Substitutions in a minibinder against Treponema D-alanine--D-alanine ligase

The target was D-alanine--D-alanine ligase from Treponema, possibly a single domain of it.

Target sequence: MNIAIIYGGRSGEHEISLISAAAIARAVGKNHSVTLIGITKKGEWYLQDSEEYERICKEQDSPLTITEKPENAISVIPAGKKNAFRTADKTLSIDVVFPALHGTYGEDGTIQGLLDMADIAYVGCSTMSSSLTMDKEKTKLVAEASGIKVVPYICMKRCDLNDSQRYDEMFQRAIDTLGFPLFIKPCCAGSSNGGSKAQTPKEFSFALMEAFSWDDKVLIEKAINAKEVECSVTGNSVTAATGSETDSVKAYIPGEILPTHTFYDFDAKYNDPDGAKLKIPADISADMIETVRSTAVKIYKAMDGSGLSRVDFFIDRDTNELYFNEINTMPGFTPISMFPKMCGEAGLDFPQLTNLLIDEAVSRHSEKSKLQTSR

Starting binder sequence: SLEELLERVDDMDFDIDDFLEFVREIKELMEDDDFEDDDDGDEALEIFWEAYEKFMEYLRERRRRR

Structure prediction before any mutation:
Amino acid sequence: MNIAIIYGGRSGEHEISLISAAAIARAVGKNHSVTLIGITKKGEWYLQDSEEYERICKEQDSPLTITEKPENAISVIPAGKKNAFRTADKTLSIDVVFPALHGTYGEDGTIQGLLDMADIAYVGCSTMSSSLTMDKEKTKLVAEASGIKVVPYICMKRCDLNDSQRYDEMFQRAIDTLGFPLFIKPCCAGSSNGGSKAQTPKEFSFALMEAFSWDDKVLIEKAINAKEVECSVTGNSVTAATGSETDSVKAYIPGEILPTHTFYDFDAKYNDPDGAKLKIPADISADMIETVRSTAVKIYKAMDGSGLSRVDFFIDRDTNELYFNEINTMPGFTPISMFPKMCGEAGLDFPQLTNLLIDEAVSRHSEKSKLQTSR
Amino acid sequence: SLEELLERVDDMDFDIDDFLEFVREIKELMEDDDFEDDDDGDEALEIFWEAYEKFMEYLRERRRRR
């Protein structure tokens, strides 16, 4: 098959996408043809020359680059299916799209909506699931409806700043119901930008306004002294056939993010390209491993997950209680990133993982194409 | 700079958008590698709280006119 890898993007995670996409291209190219489509920081789409693919295959640690040749500017044609991608002089033949886009415009339903309108198979969650899971408040509401424990929270919106009485009421309600320490974060921002802890009302006011400079929706949580544990999930929670090896929902061995300023040694840890220190498997009991995995599956199913997601948890260090934090539909995807490392510990290596995701995308698109769309 | 930010507090129209842009600028200065001095951090926070008080006064004035 010919797999289009779309990478870069108009996002603060552009550079990580270049690294993830290079790794994906090398792995996919073992069994498939690869087409590279770079998106600039301004949001412009360019077909890349085959020499760029050859280069990264020779230079195993090199990220992809984006060359902006006007004749290679891409147009996406509605209903074009395998022929949806065009330059001035060419119509491309693409079997599956692999969007290697992190954060804004990659995980929020926008690229997925475009690809849905093009009617082409693509890796990852649907438009609805991507949009839903990008919003931490809406994600928590759905998780709670499924009986999943979340960190206690209050959501504040930009419109709540328009009325001093409403603002003061919500400010005090957060203090009274959640209690210090608080953690304040943007609801929809793709990076960890704008998140901070508050111990006092003055600190809370600063944290709140700083978060609002990033997002019109801000989440106020009870701060928990917790281990941060993550779990990879693959499969199709909507259409998978019973017993399908390709599509059945599977949670992998959990990993733990270690605090950078509280550990003494790097014994069982290594760096994520995002700068995180990782331990796989997580340092938790066998019973908690199974609880994390089963809860990750339950969350993934509640969000109508497809393709992949990384489900993030807190485990309270004092009570050992498990809390759902957030779910990421296009996590870091280099060979040393947490998501593929957790899959690899379960025996699914990086090339096998990319093939699994591509096969699920084909199957999901085929099943969707069987649905009646006209009378 | 801190000096430029402080002067702007005195002259700023404090609608929500202007205030949030100001907060982002303070945070960017606090994250500068040269800005890890405790004295500079305290000064930046004092500038923030002065602007925040003016913003809250703006909101209270806006409510009374409506």

All structures and binding effects described here were predicted, and none was measured.

As a result of M30A+M56Q, predicted affinity fell sharply. In the starting binder, M30 in helix 2 had rested against target F206, and M56 in helix 3 against target Y167. Alanine shortened one nonpolar side chain and glutamine made the other polar, so either may have weakened the packing on these rings. The variant had no reliable binding pose, and the starting design was kept.

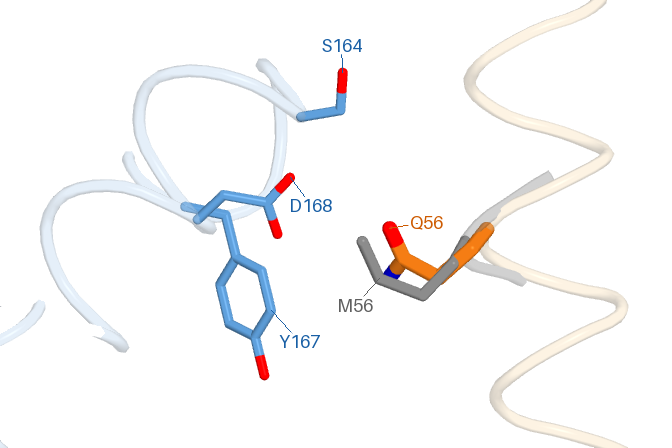
M56Q near target S164, Y167 and D168, overlaid on the earlier design's pose, with the old side chain gray, the new one orange and target residues blue. In every panel, a dashed line is a polar contact in that particular model; the text counts only contacts that most of the models share.

When introduced into the starting binder, R24K+L59T+R63K greatly impaired modelled binding. Binder R24 had only grazed target S213, but in helix 3, L59 had lain against target L161 and S164, and R63 had made a salt bridge with target D163 and a hydrogen bond to Q165. Threonine offers less nonpolar surface than leucine, and lysine lacks arginine's broad hydrogen-bonding group. Either could have mattered, but no dependable pose emerged to check.

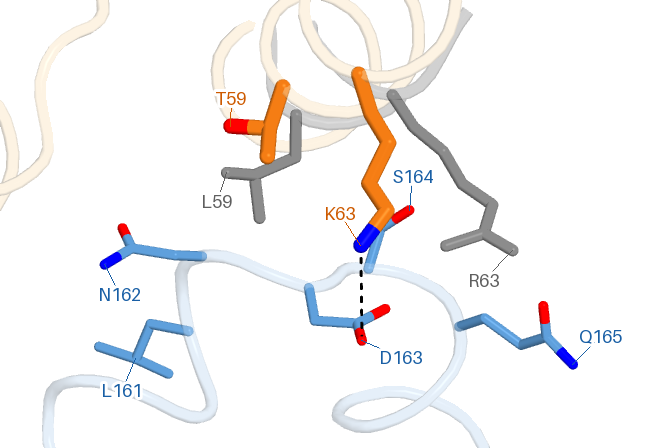
R63K and L59T beside target L161, N162, D163, S164 and Q165.

D17E+R24Y+R62E was predicted to be strongly detrimental relative to the starting design. Binder D17, in helix 2, had formed a salt bridge with target R158, while R24 and R62 had brushed target S213 and N162. Glutamate kept the charge at position 17 but lengthened its reach, and losing two arginines made an acidic binder more acidic still. The complex could not be placed with confidence, leaving the cause open.

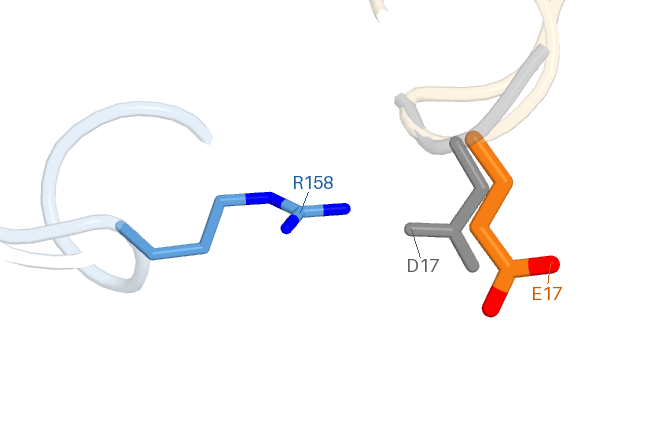
D17E and target R158, with the variant overlaid on the earlier design's pose.

With L45M+E46D in place, the binder was predicted to bind more tightly. In helix 3, L45 had packed against target F206, and the longer, more flexible methionine reached target K202 as well. Position 46 had no stable contact as either glutamate or aspartate in this comparison. The wider packing was a possible explanation, though neither substitution was tested alone. This variant became the best design so far.

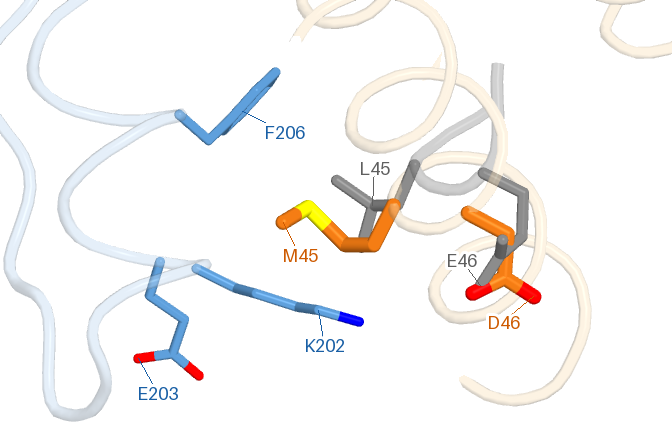
L45M and E46D near target K202, E203 and F206.

I26R+M56Y brought a large drop in computed affinity. Binder I26, in helix 2, had been another partner of target F206, and M56 had met target Y167. Arginine put a charge into a nonpolar cluster, while tyrosine put a rigid, bulky ring where a flexible chain had fitted. Both were plausible reasons why no credible pose was found, and neither was kept.

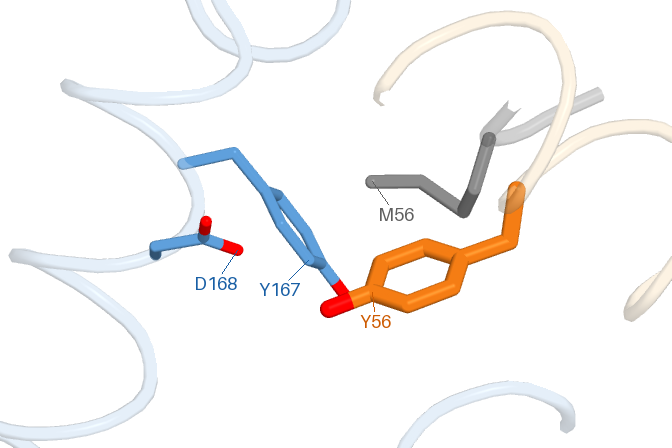
M56Y beside target Y167 and D168.

Introducing L20Y+W49Y severely impaired predicted binding. Binder L20, in helix 2, had nestled among target R158, M209 and F212, and W49, in helix 3, had leaned on target K202. Tyrosine may have been too large for the first site, or covered the lysine's carbon chain less well at the second. The model gave no trustworthy arrangement to distinguish these possibilities.

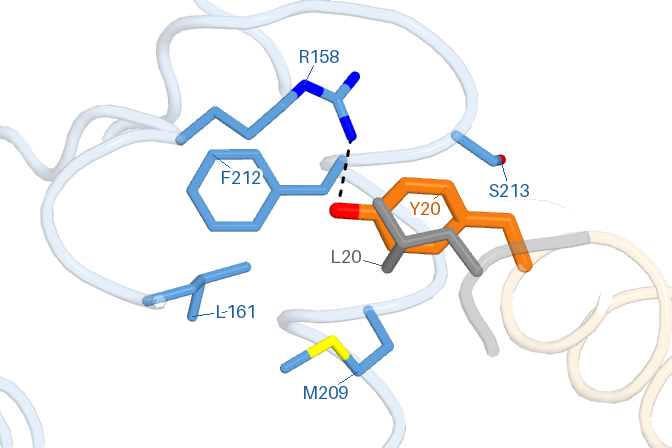
L20Y among target R158, L161, M209, F212 and S213.

F19Y+K27Y was expected to be much worse for binding than the best design so far. In helix 2 of the binder, F19 had contacted target M209, and K27 had stretched along target F206 and E210. A hydroxyl at position 19 could be costly to bury, and a ring at 27 removed a flexible, positive side chain near a glutamate. The pose became uncertain, so both explanations remained inferences.

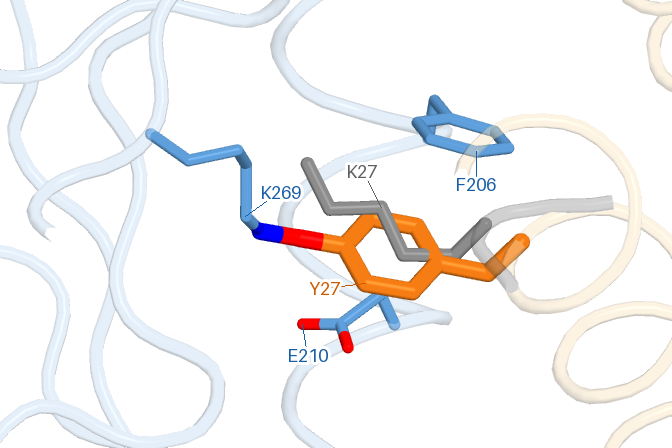
K27Y with target F206, E210 and K269.

Once E53Q+M56L was adopted, the modelled binder held the target more tightly. Binder position 53 made no lasting contact before or after. L56 packed on target Y167 as methionine had, and neighboring binder F55 gained a contact with target M209. Unlike the glutamine and tyrosine tried earlier, leucine kept position 56 nonpolar and compact, which may have suited the site, although removing the charge at 53 could also have helped. This became the best design so far.

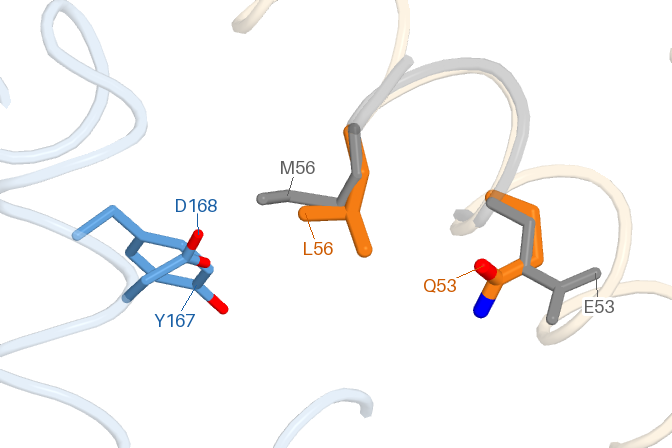
M56L and E53Q near target Y167 and D168.

Following V23Q+F48G+Y52N, predicted affinity decreased steeply, and no convincing pose remained. Binder V23, in helix 2, had touched target F206, M209 and E210. In helix 3, F48 had covered target S205, F206 and M209, while Y52 had hydrogen-bonded to target Y167 and packed against it, S205 and M209. Removing two rings and making the valine polar probably stripped the middle of the interface, and glycine may also have loosened the helix.

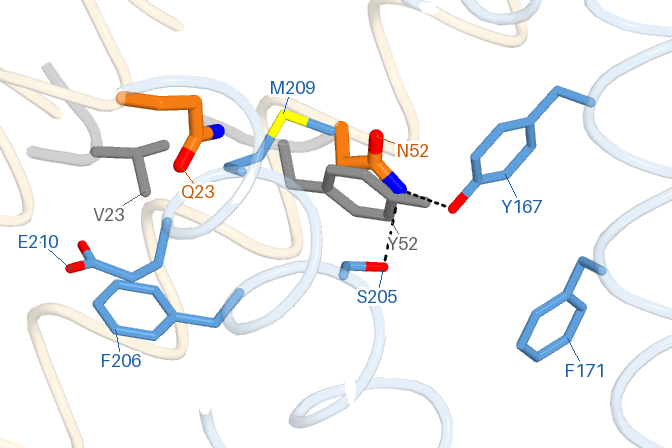
Y52N and V23Q with target Y167, F171, S205, F206, M209 and E210.

When added to the best design so far, E36L+D42E had little effect on predicted binding. Binder position 36 lay in a loop and position 42 in helix 3, and neither engaged the target consistently before or after. The new leucine apparently found nothing on the target to pack against. The pair was not carried forward.

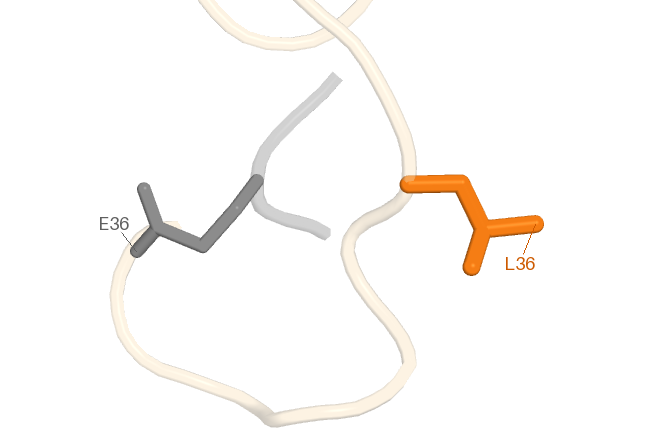
E36L, with the old binder overlaid on the new pose and no target residue close enough to draw.

I16T+D18N+M45L was computed to be roughly neutral. In helix 2, binder I16 had packed on target R158 and L161, whereas the smaller threonine only skimmed these and N162. Position 18 stayed out of contact, and binder R62 gained packing against target N162. Restored L45 touched both target K202 and F206, which cast doubt on methionine as the source of the earlier gain. The best design so far was unchanged.

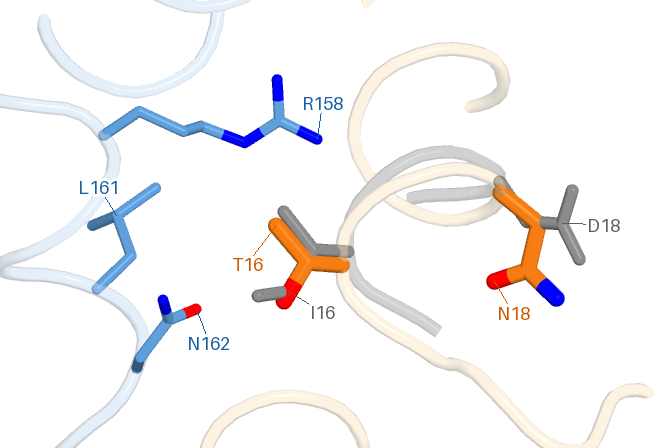
I16T and D18N near target R158, L161 and N162.

With V23K+Y52W, the binder was predicted to bind far more loosely and had no well-defined pose. Lysine brought length and charge to the spot where binder V23 had fitted against target F206, M209 and E210. Tryptophan kept position 52 aromatic but added bulk and removed the hydroxyl available to bond with target Y167. Both variants that altered these two positions fared badly, suggesting a close fit at one or both.

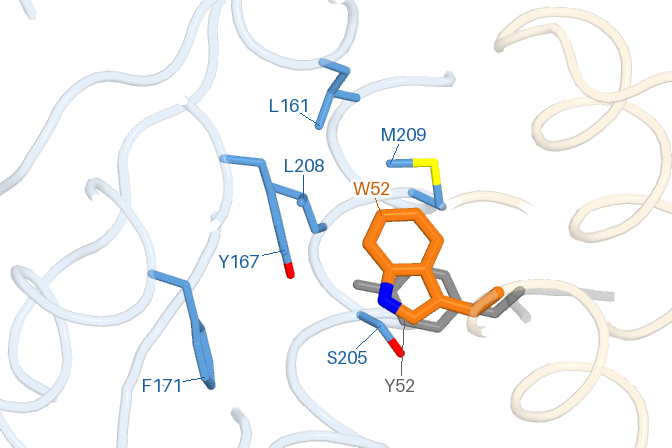
Y52W among target L161, Y167, F171, S205, L208 and M209.

As a result of L20V+R63V, modelled affinity fell a long way. Binder V20 kept target F212 and picked up S213, but no longer reached R158 or M209. V63 lost the salt bridge to target D163 and the hydrogen bond to Q165, barely reaching D163 and S164. Binder I16, M30 and F48 also lost their packing on target R158, F206 and M209, respectively. The shorter side chains seemed to unsettle the whole interface.

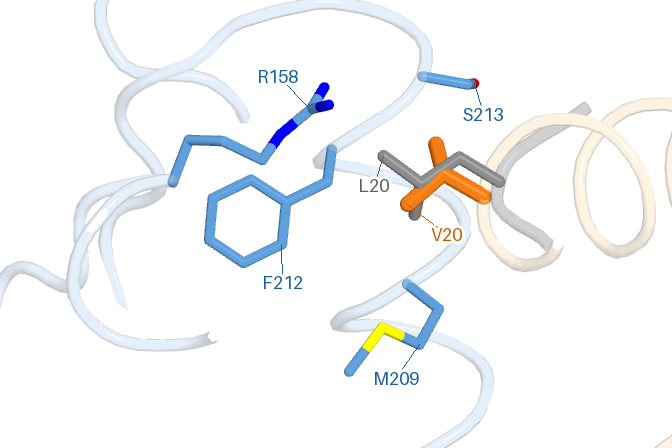
L20V with target R158, M209, F212 and S213.

Introduced together, E21R+D39E+D40E improved predicted binding. None of these binder positions, 21 in helix 2 and 39 and 40 in helix 3, made a persistent target contact before or after, so their contacts did not explain the gain. Glutamate generally favors helices more than aspartate does, and E21R reduced the binder's negative charge, so an indirect effect was possible. The variant became the best design so far.

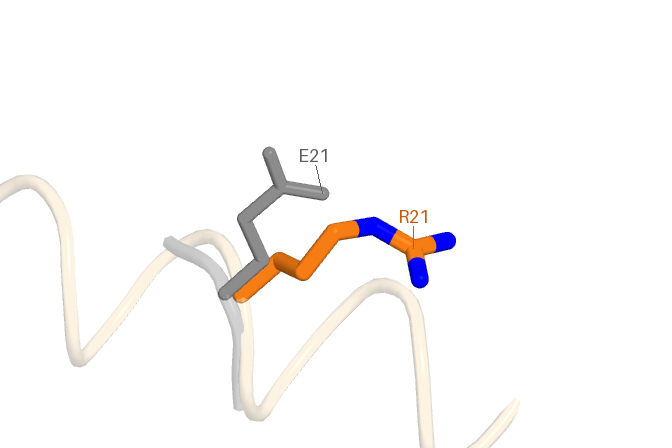
E21R, with no target residue close enough to draw.

D46L+R63W was predicted to be detrimental relative to the best design so far. By this stage binder D46 formed a salt bridge with target K202, which leucine could not make. W63 still lay against target D163 and Q165, but without arginine's salt bridge or hydrogen bond. The salt bridge from binder R24 to target E210 also disappeared. Nonpolar bulk appeared to be a poor replacement for these charge pairs, and neither substitution was kept.

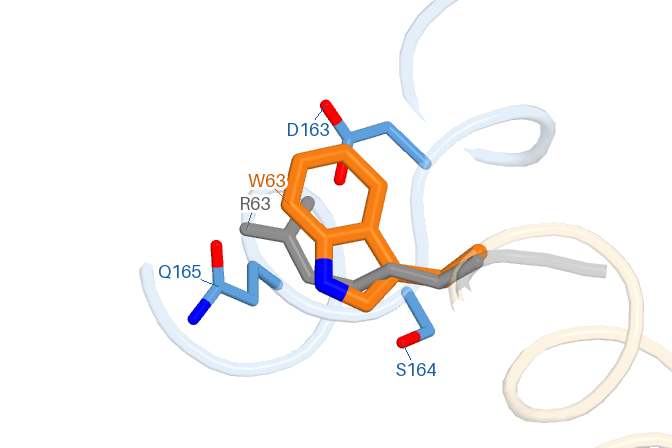
R63W beside target D163, S164 and Q165.

Carrying I16T+G41Q+E50M, the binder was predicted to bind about as before. Binder T16 again made only light contact with target R158 and L161, and positions 41 and 50 in helix 3 remained away from the target. Two neutral variants containing I16T suggested that full packing there was dispensable. This one was not kept.

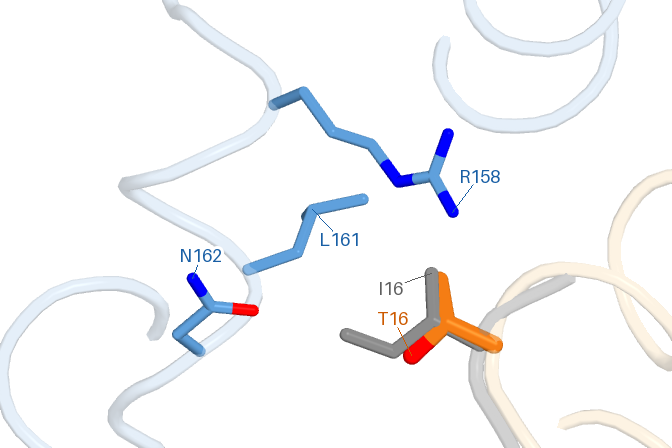
I16T near target R158, L161 and N162.

The best design overall carried E21R+D39E+D40E+L45M+E46D+E53Q+M56L. It had a confidently modelled interface and was predicted to bind far better than the starting design.

Final binder sequence: SLEELLERVDDMDFDIDDFLRFVREIKELMEDDDFEDDEEGDEAMDIFWEAYQKFLEYLRERRRRR

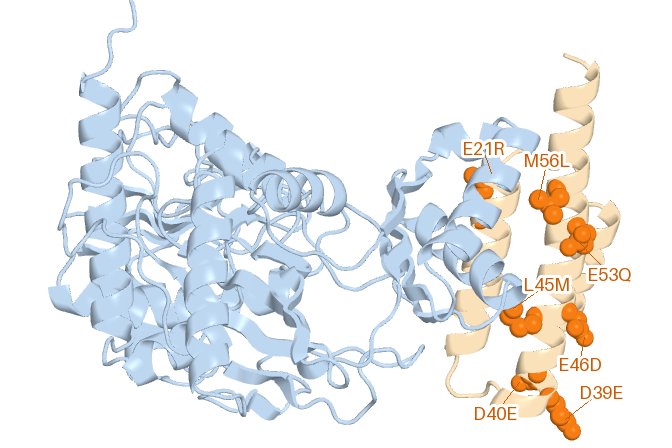
The final complex, with the target pale blue, the binder pale orange and side chains that differ from the start shown as orange spheres.

The predictions favored a close-fitting, largely nonpolar binder face against the target helix bearing F206, M209 and F212. That face used medium aliphatic side chains at binder positions 20, 23, 26, 30 and 45, with aromatic rings at F19, F48 and W49. Target Y167 was best served by the ring and hydroxyl of binder Y52 and a compact nonpolar residue such as L56, with L59 packing nearby. Around this center, the predictions favored complementary charges: binder D17 with target R158, R24 with E210, D46 with K202, and R63 with D163, where arginine also bonded to Q165.

They disfavored shrinking the central side chains, adding bulk or polarity among them, and replacing R63. Binder position 16 tolerated threonine, and changes away from the target were neutral or accompanied gains. Because every variant combined substitutions, these preferences were better supported as a pattern than at any single position.